Designing a minibinder for the co-chaperone DjlA N-terminal domain-containing protein from Rhodobacterales

Target sequence: MIDALRSLFRPDAAPRSEVSADVAVAALLVDAARADDQYKPEERRAVVALLEHMFGLEHPEAELLCEKGEAAQAAAADIVRFTRVVKFAMEEDERIRLMEALWEIVLIDRDRDPEEDALLRRLAPLLAVSDHDSALGRQRVLARLAAG

Starting binder: SARAWKWRVVYHQFRHKEPLLREFLAENAHTEEERRELKEVFLEEFLELIRRLINGVGEEEIEEYAEFVRRELNI

Modelled complex:
């Protein structure tokens, strides 16, 4: 009886070896920053700043979370383990904000690569974010960049 | 805020797990003692899940989450 109750917390569809939700977010942002094989200091600073904002962290705490995300991203065979944790742990509006943050990282480097756009379009369904909401997030980022 | 996002995780998980607990209790618990015992197991498992989903959760935060769950389950 008690073992059957415990199975409610270990769903059959979820992978066992999960990172925390905040580390998963950091790993996804780092993955986007590494998408063109050049992890520039500007992109890393943007990841840290996004983590500060998203999780209400002071800079040293966000720096540490970024380091955990870097280690997790480097160790992973693919990003599916991170998107699963995010879908499991976070609400839709939070996932939409993450999707927008991913666009911000990719669009910060104006040497735009079509493969980066393709990556983020694959990420949207993995995060259970509609193509519409992802496109709106992308448009918000472009509007901010145009204003600046 | 640092506190707000953690509570969103806790609320989100509880809202998804609590109906499963109610269904489980209806099928498997025949006395009030059994219901209370199973709710205490649920609380323990729920807090372990939260520790896995949130990096570096402190003991005071865990106690706050435990009190929330106890209130919701009437234990």
């Amino acid at each position: 009886m008690i073992d059957a109750l415990r199975s409610l917390f270990r769903p059959d569809a979820a992978p066992r070896s999960e990172v925390s939700a905040d580390v998963a977010v950091a790993a996804l942002l780092v993955d986007a920053a590494r998408a063109d094989d050049q992890y520039k200091p500007e992109e890393r600073r943007a990841v840290v700043a996004l983590l500060e904002h998203m999780f209400g962290l002071e800079h040293p705490e966000a720096e540490l979370l970024c380091e955990k995300g870097e280690a997790a991203q480097a160790a992973a065979a693919d990003i599916v383990r991170f998107t699963r944790v995010v879908k499991f742990a976070m609400e839709e509006d939070e996932r939409i904000r993450l999707m927008e943050a991913l666009w911000e990282i990719v669009l910060i480097d104006r040497d735009r690569d079509p493969e980066e756009d393709a990556l983020l379009r694959r990420l949207a369904p993995l995060l259970a974010v509609s193509d519409h909401d992802s496109a709106l997030g992308r448009q918000r980022v472009l509007a901010r960049l145009a204003a600046g | 805020s640092a506190r707000a996002w953690k509570w969103r995780v806790v609320y989100h998980q509880f809202r998804h797990k609590e109906p499963l607990l109610r269904e489980f209790l209806a099928e498997n618990a025949h006395t009030e003692e059994e219901r209370r015992e199973l709710k205490e197991v649920f609380l323990e498992e729920f807090l372990e899940l939260i520790r896995r989903l949130i990096n570096g959760v402190g003991e005071e935060e865990i106690e706050e989450y435990a009190e929330f769950v106890r209130r919701e389950l009437n234990i």

All structures and outcomes here are computed predictions, not laboratory measurements.

Problem 1. W5, in the binder's first helix, rests against target D22 and F55. What does W5K do?

Solution. Predicted affinity is far lower, and the binder cannot be placed reliably. A flexible, charged lysine probably cannot replace the broad aromatic face of tryptophan. The starting design remains the current lead.

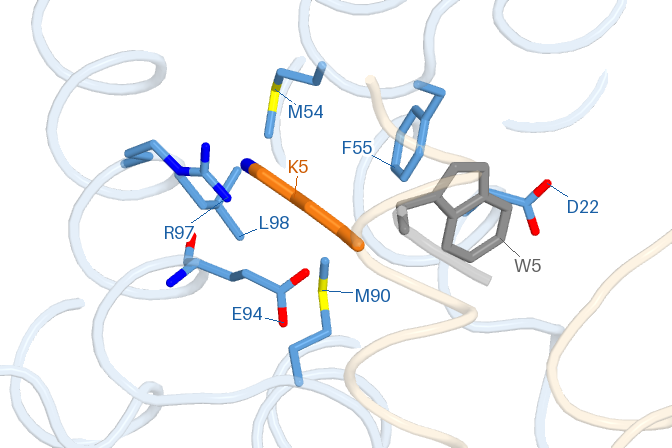
W5K, laid onto the earlier pose near target D22, F55 and E94, with the old side chain gray, the new one orange and target residues blue. In every panel, a dashed line is a polar contact in that particular model; a bond that most other predictions lack is treated as absent in the text.

Problem 2. Binder loop residue A2 grazes target F55 and G56, while L20 in the first helix meets target L8. How do A2L and L20V fare together?

Solution. The pair has much lower predicted affinity. L2 forms a backbone hydrogen bond with target F55 and reaches L57, and V20 still meets L8. However, binder H12 and K17 lose their hydrogen bonds to the target backbone. The binder may have shifted, though neither change can be blamed individually.

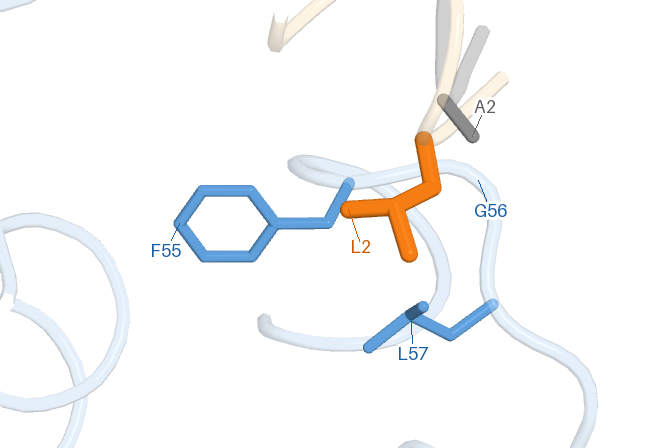
A2L beside target F55, G56 and L57.

Problem 3. Q13, in the binder's first helix, lies against target F88 and hydrogen-bonds to its backbone. What follows from Q13W?

Solution. Predicted affinity falls sharply, and the modelled arrangement is uncertain. A bulky indole probably cannot reproduce the fit and hydrogen-bond geometry of glutamine's slender amide.

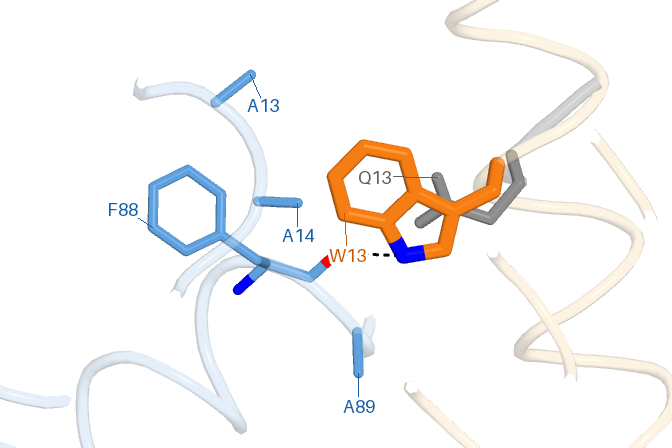
Q13W near target F88 and A89.

Problem 4. Nearby, binder H12 hydrogen-bonds to the backbone of target F88 and touches A89 and E91. What is the effect of H12R?

Solution. Predicted affinity is higher, and this variant becomes the current lead. R12 hydrogen-bonds to the backbone of both target K87 and F88, adds contact with M90 and forms a salt bridge with E91. A long, positive hydrogen-bond donor seems to suit this helix end and loop, despite the target's R95 nearby.

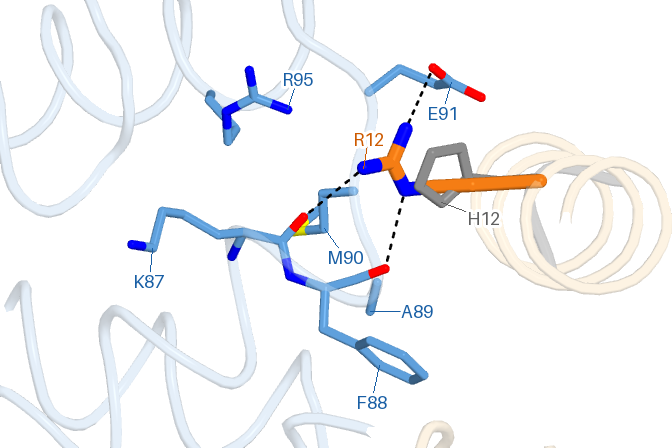
H12R among target K87, F88, M90, E91 and R95.

Problem 5. This trial combines Q13D, at the binder's contact with target F88, and F24W, where the first helix covers target M1, A4 and L5. What happens?

Solution. Predicted affinity is much lower, with no dependable model of the complex. Aspartate is shorter than glutamine and lacks its donor group, while tryptophan may crowd the hydrophobic patch. Either could be responsible.

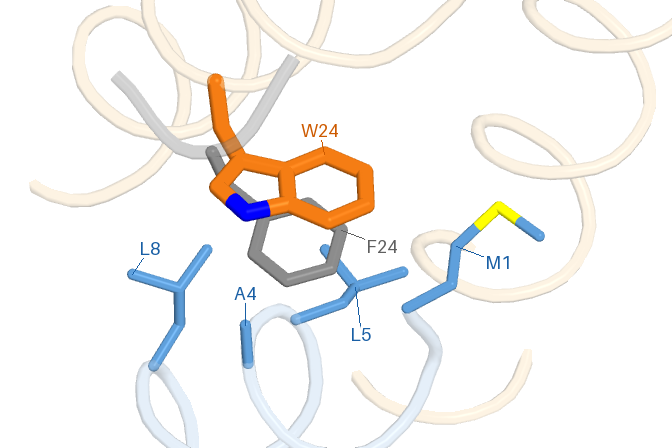
F24W beside target M1, A4, L5 and L8.

Problem 6. R8, in the binder's first helix, touches target E91 and forms salt bridges with D93 and E94. V41, in the second helix, contacts target I2 and L5. How does R8K with V41A compare with the current lead?

Solution. The pair gives higher predicted affinity, and both changes are carried forward. K8 keeps the salt bridge to target D93 but loses the one to E94, and A41 touches only I2. These reduced contacts do not explain the gain, and this trial alone cannot assign it to either change.

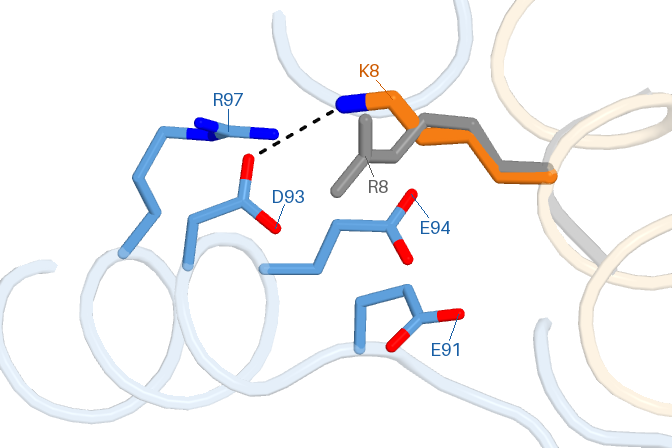
R8K near target E91, D93, E94 and R97.

Problem 7. Binder loop residue N55 touches target V23 and hydrogen-bonds to K68 and, through its backbone, to D22. What does N55D do?

Solution. Predicted affinity is essentially unchanged, so the current lead keeps N55. D55 forms a salt bridge with target K68 but also brings negative charge close to D22. The attraction and repulsion may cancel.

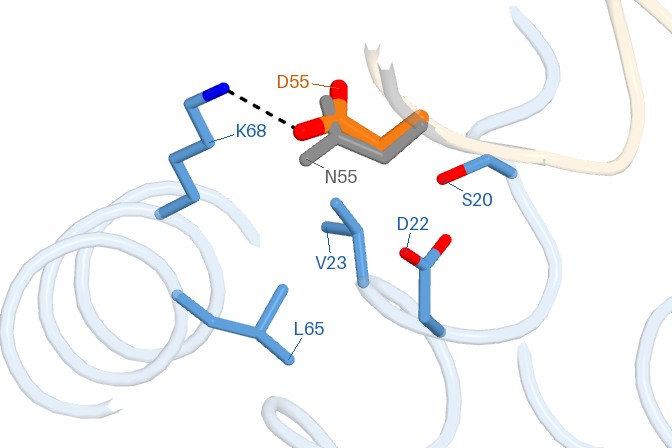
N55D beside target D22, V23 and K68.

Problem 8. Binder K8 pairs with target D93 and lies against E94, while N55 links to target D22 and K68. What if K8A accompanies N55D?

Solution. Here predicted affinity is far lower. D55 makes the same contacts as in the previous trial, but A8 loses the salt bridge and hardly reaches target E94. Since N55D alone made little difference, the likely cause is removing the long, positive side chain from an acidic patch.

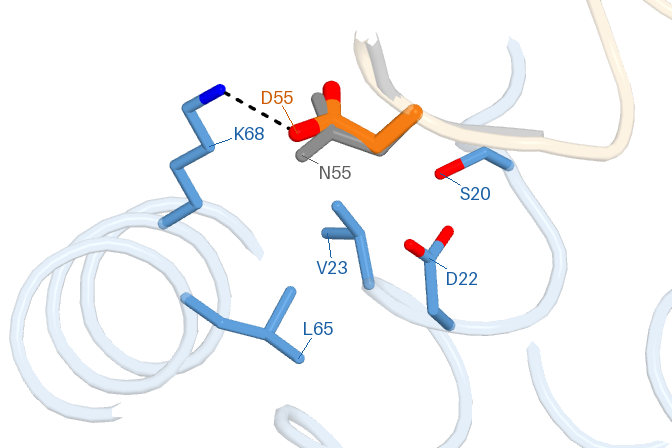
N55D near target D22, V23 and K68, in the variant that also carries K8A.

Problem 9. The current lead still has K8 paired with target D93. What does K8R do with binder A41 in place?

Solution. Predicted affinity rises, giving a new current lead. R8 regains the salt bridge with target E94 and the contact with E91, probably because its broad guanidinium group can span neighboring carboxylates.

This design differs from the lead after trial 4 only by V41A, so that change appears to account for the gain in trial 6. The contacts do not show why alanine helps.

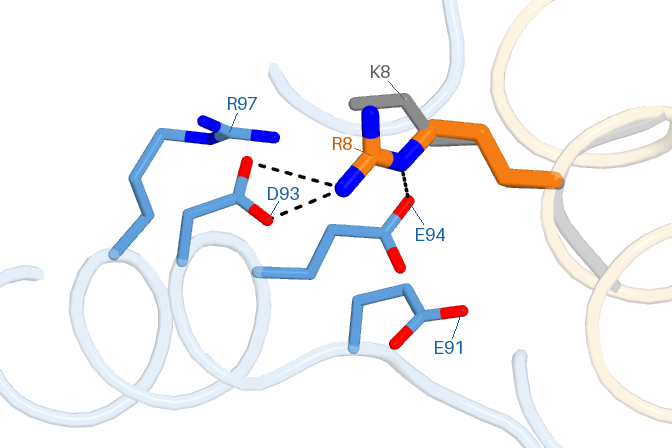
K8R near target E91, D93, E94 and R97.

Problem 10. L49, in the binder's second helix, touches target F9 and F88. How does L49F fare?

Solution. The variant has much lower predicted affinity. F49 meets the same aromatic residues, but binder R8 loses its salt bridge to target D93, and binder R12 loses its hydrogen bond to K87 and contact with A89. The larger ring may push the first helix out of position.

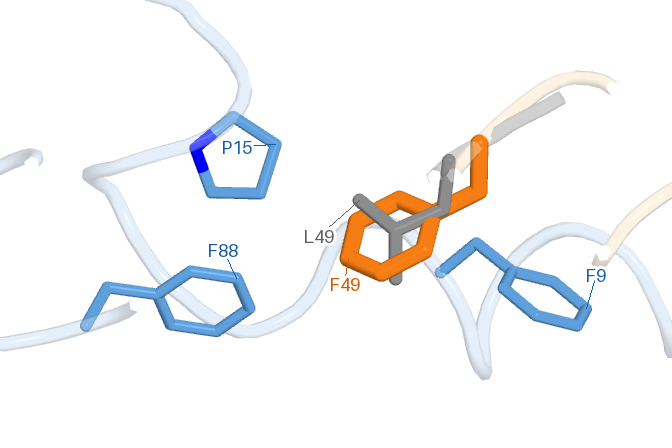
L49F with target F9, P15 and F88.

Problem 11. Binder A2 sits against target G56, and binder A41 against target I2. What comes of A2H with A41F?

Solution. Predicted affinity drops steeply. H2 gains a backbone hydrogen bond with target F55 and touches L57, while F41 reaches target I2, L5 and R6. Meanwhile, binder R8 loses contact with target E91, and binder L38 with target M1. Added bulk at either site may disturb the overall fit.

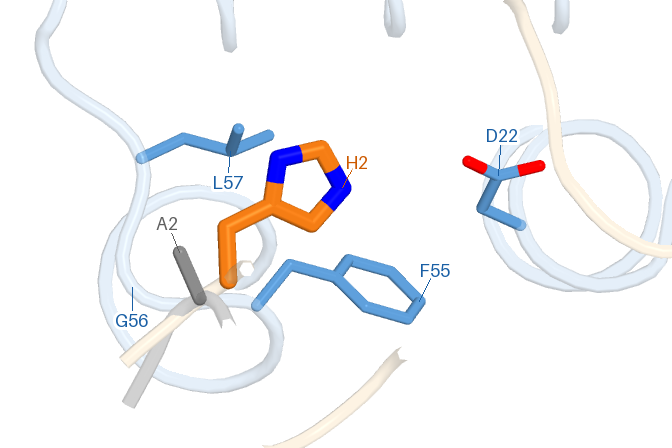
A2H beside target F55, G56 and L57.

Problem 12. In the binder's first helix, W5 lies against target D22 and F55, and R15 forms a salt bridge with target E91. What do W5I and R15K do together?

Solution. Predicted affinity is far lower, and the binder's placement is unreliable. Lysine preserves the charge at position 15, whereas isoleucine removes the aromatic surface at position 5. The W5K result makes the lost tryptophan the likelier cause, although R15K is not tested separately.

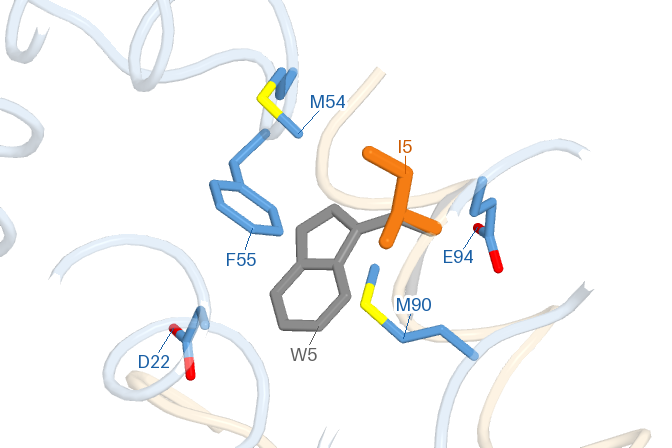
W5I, laid onto the earlier pose near target D22, F55 and E94.

Problem 13. This trial pairs A2L, next to target G56, with F42W, where the binder's second helix meets target F9. What is the result?

Solution. Much lower affinity is predicted. L2 again hydrogen-bonds through its backbone to target F55, and W42 touches target L5 as well as F9, but binder L20 loses contact with target L8. Every variant with a larger residue 2 has fared poorly, which suggests that it disturbs the fit. Each also carried another change, so this remains uncertain.

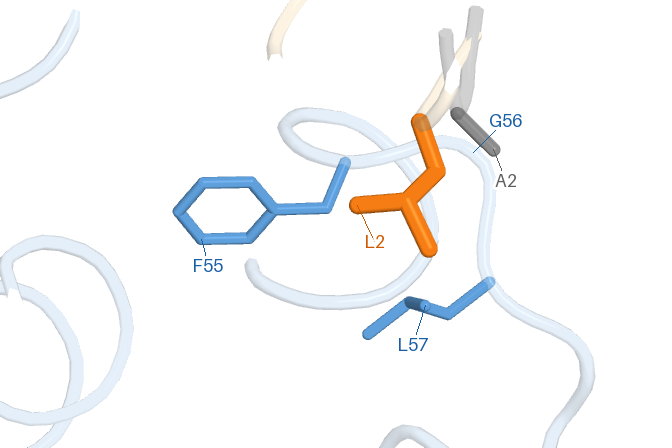
A2L near target F55, G56 and L57, in the variant that also carries F42W.

Problem 14. Binder V9, in the first helix, touches target A89. Binder L53, in the second, contacts target F88 and A89 and makes a backbone hydrogen bond with A21. How do V9A and L53Q fare?

Solution. Predicted affinity is far lower, and no trustworthy arrangement emerges. Shrinking one side chain and making the other polar probably weakens the hydrophobic cover around target A89, but their effects cannot be separated.

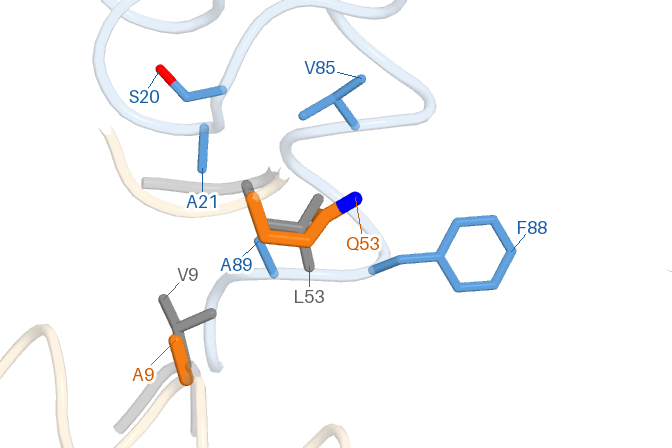
L53Q and V9A near target A21, V85, F88 and A89.

Problem 15. In the current lead, binder R12 hydrogen-bonds to the backbone of target K87, F88 and M90, touches A89 and forms a salt bridge with E91. What does R12K do?

Solution. Predicted affinity stays about level, and R12 is retained. K12 keeps the backbone hydrogen bonds while losing the salt bridge and the A89 contact. This suggests that reaching the backbone with a positive donor matters more than pairing with target E91.

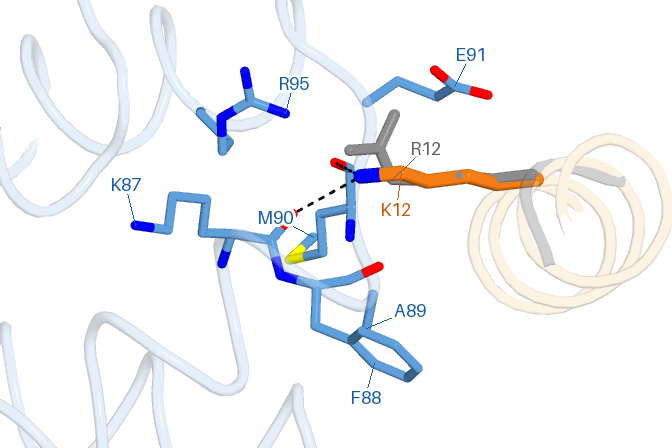
R12K among target K87, F88, M90, E91 and R95.

Problem 16. Binder Q13 still hydrogen-bonds to the backbone of target F88. What is the effect of Q13E?

Solution. Predicted affinity is much lower, and the complex cannot be modelled with confidence. Glutamate has nearly the same shape but is negative and cannot donate a hydrogen bond to a backbone carbonyl. Together with the tryptophan and aspartate variants, this points to a need for a neutral donor of glutamine's size.

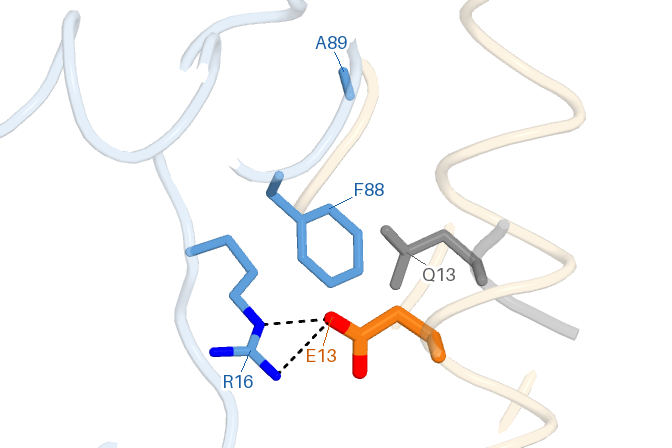
Q13E near target R16, F88 and A89.

Problem 17. Binder R8 touches target E91 and forms salt bridges with D93 and E94. What follows from R8Y?

Solution. The change brings far lower predicted affinity and leaves the binder's position in doubt. Tyrosine, like alanine, offers no positive charge to this acidic patch, which probably explains why both fare worse than lysine or arginine.

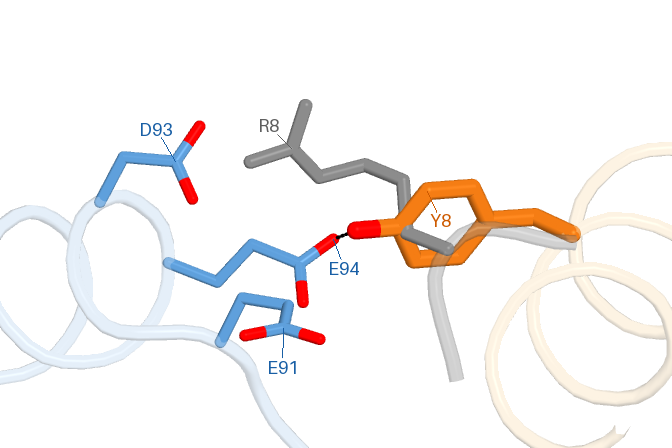
R8Y beside target E91, D93 and E94.

The best design is the lead from trial 9, which differs from the start by H12R and V41A. Its predicted affinity is far higher than the starting binder's, and its interface is modelled with confidence.

Final binder: SARAWKWRVVYRQFRHKEPLLREFLAENAHTEEERRELKEAFLEEFLELIRRLINGVGEEEIEEYAEFVRRELNI

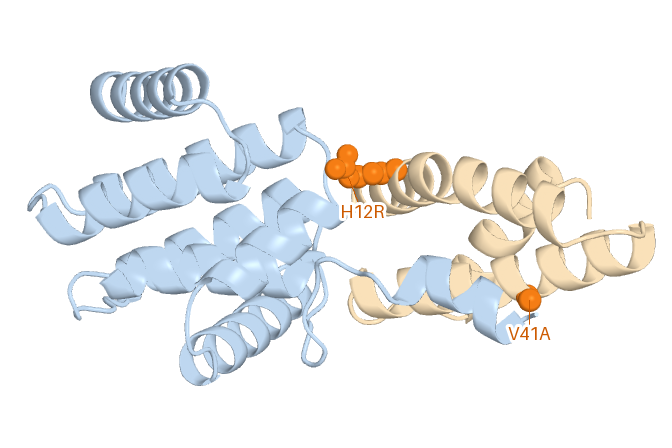
The final complex, with the target pale blue, the binder pale orange and the side chains changed by H12R and V41A as orange spheres.

For this target, the predictions favor a binder whose first helix presents tryptophan at position 5 to target D22 and F55, and arginine at position 8 to target D93 and E94. They also favor arginine or lysine at position 12 and glutamine at position 13, both hydrogen-bonding to the target backbone around F88.

On the second helix, they favor alanine over valine at position 41, opposite target I2, and leucine over phenylalanine at position 49, against target F9 and F88. Binder V9, L20, F24, F42 and L53 supply further hydrophobic contacts, though they were changed only alongside other residues. Binder position 55 accepts asparagine or aspartate.

The predictions argue against replacing the binder's W5, removing the positive charge at position 8, or putting an acidic or bulky residue at position 13. They also caution against adding bulk for the sake of extra contacts, since the variants that enlarged positions 2, 24, 41, 42 or 49 all had much lower predicted affinity.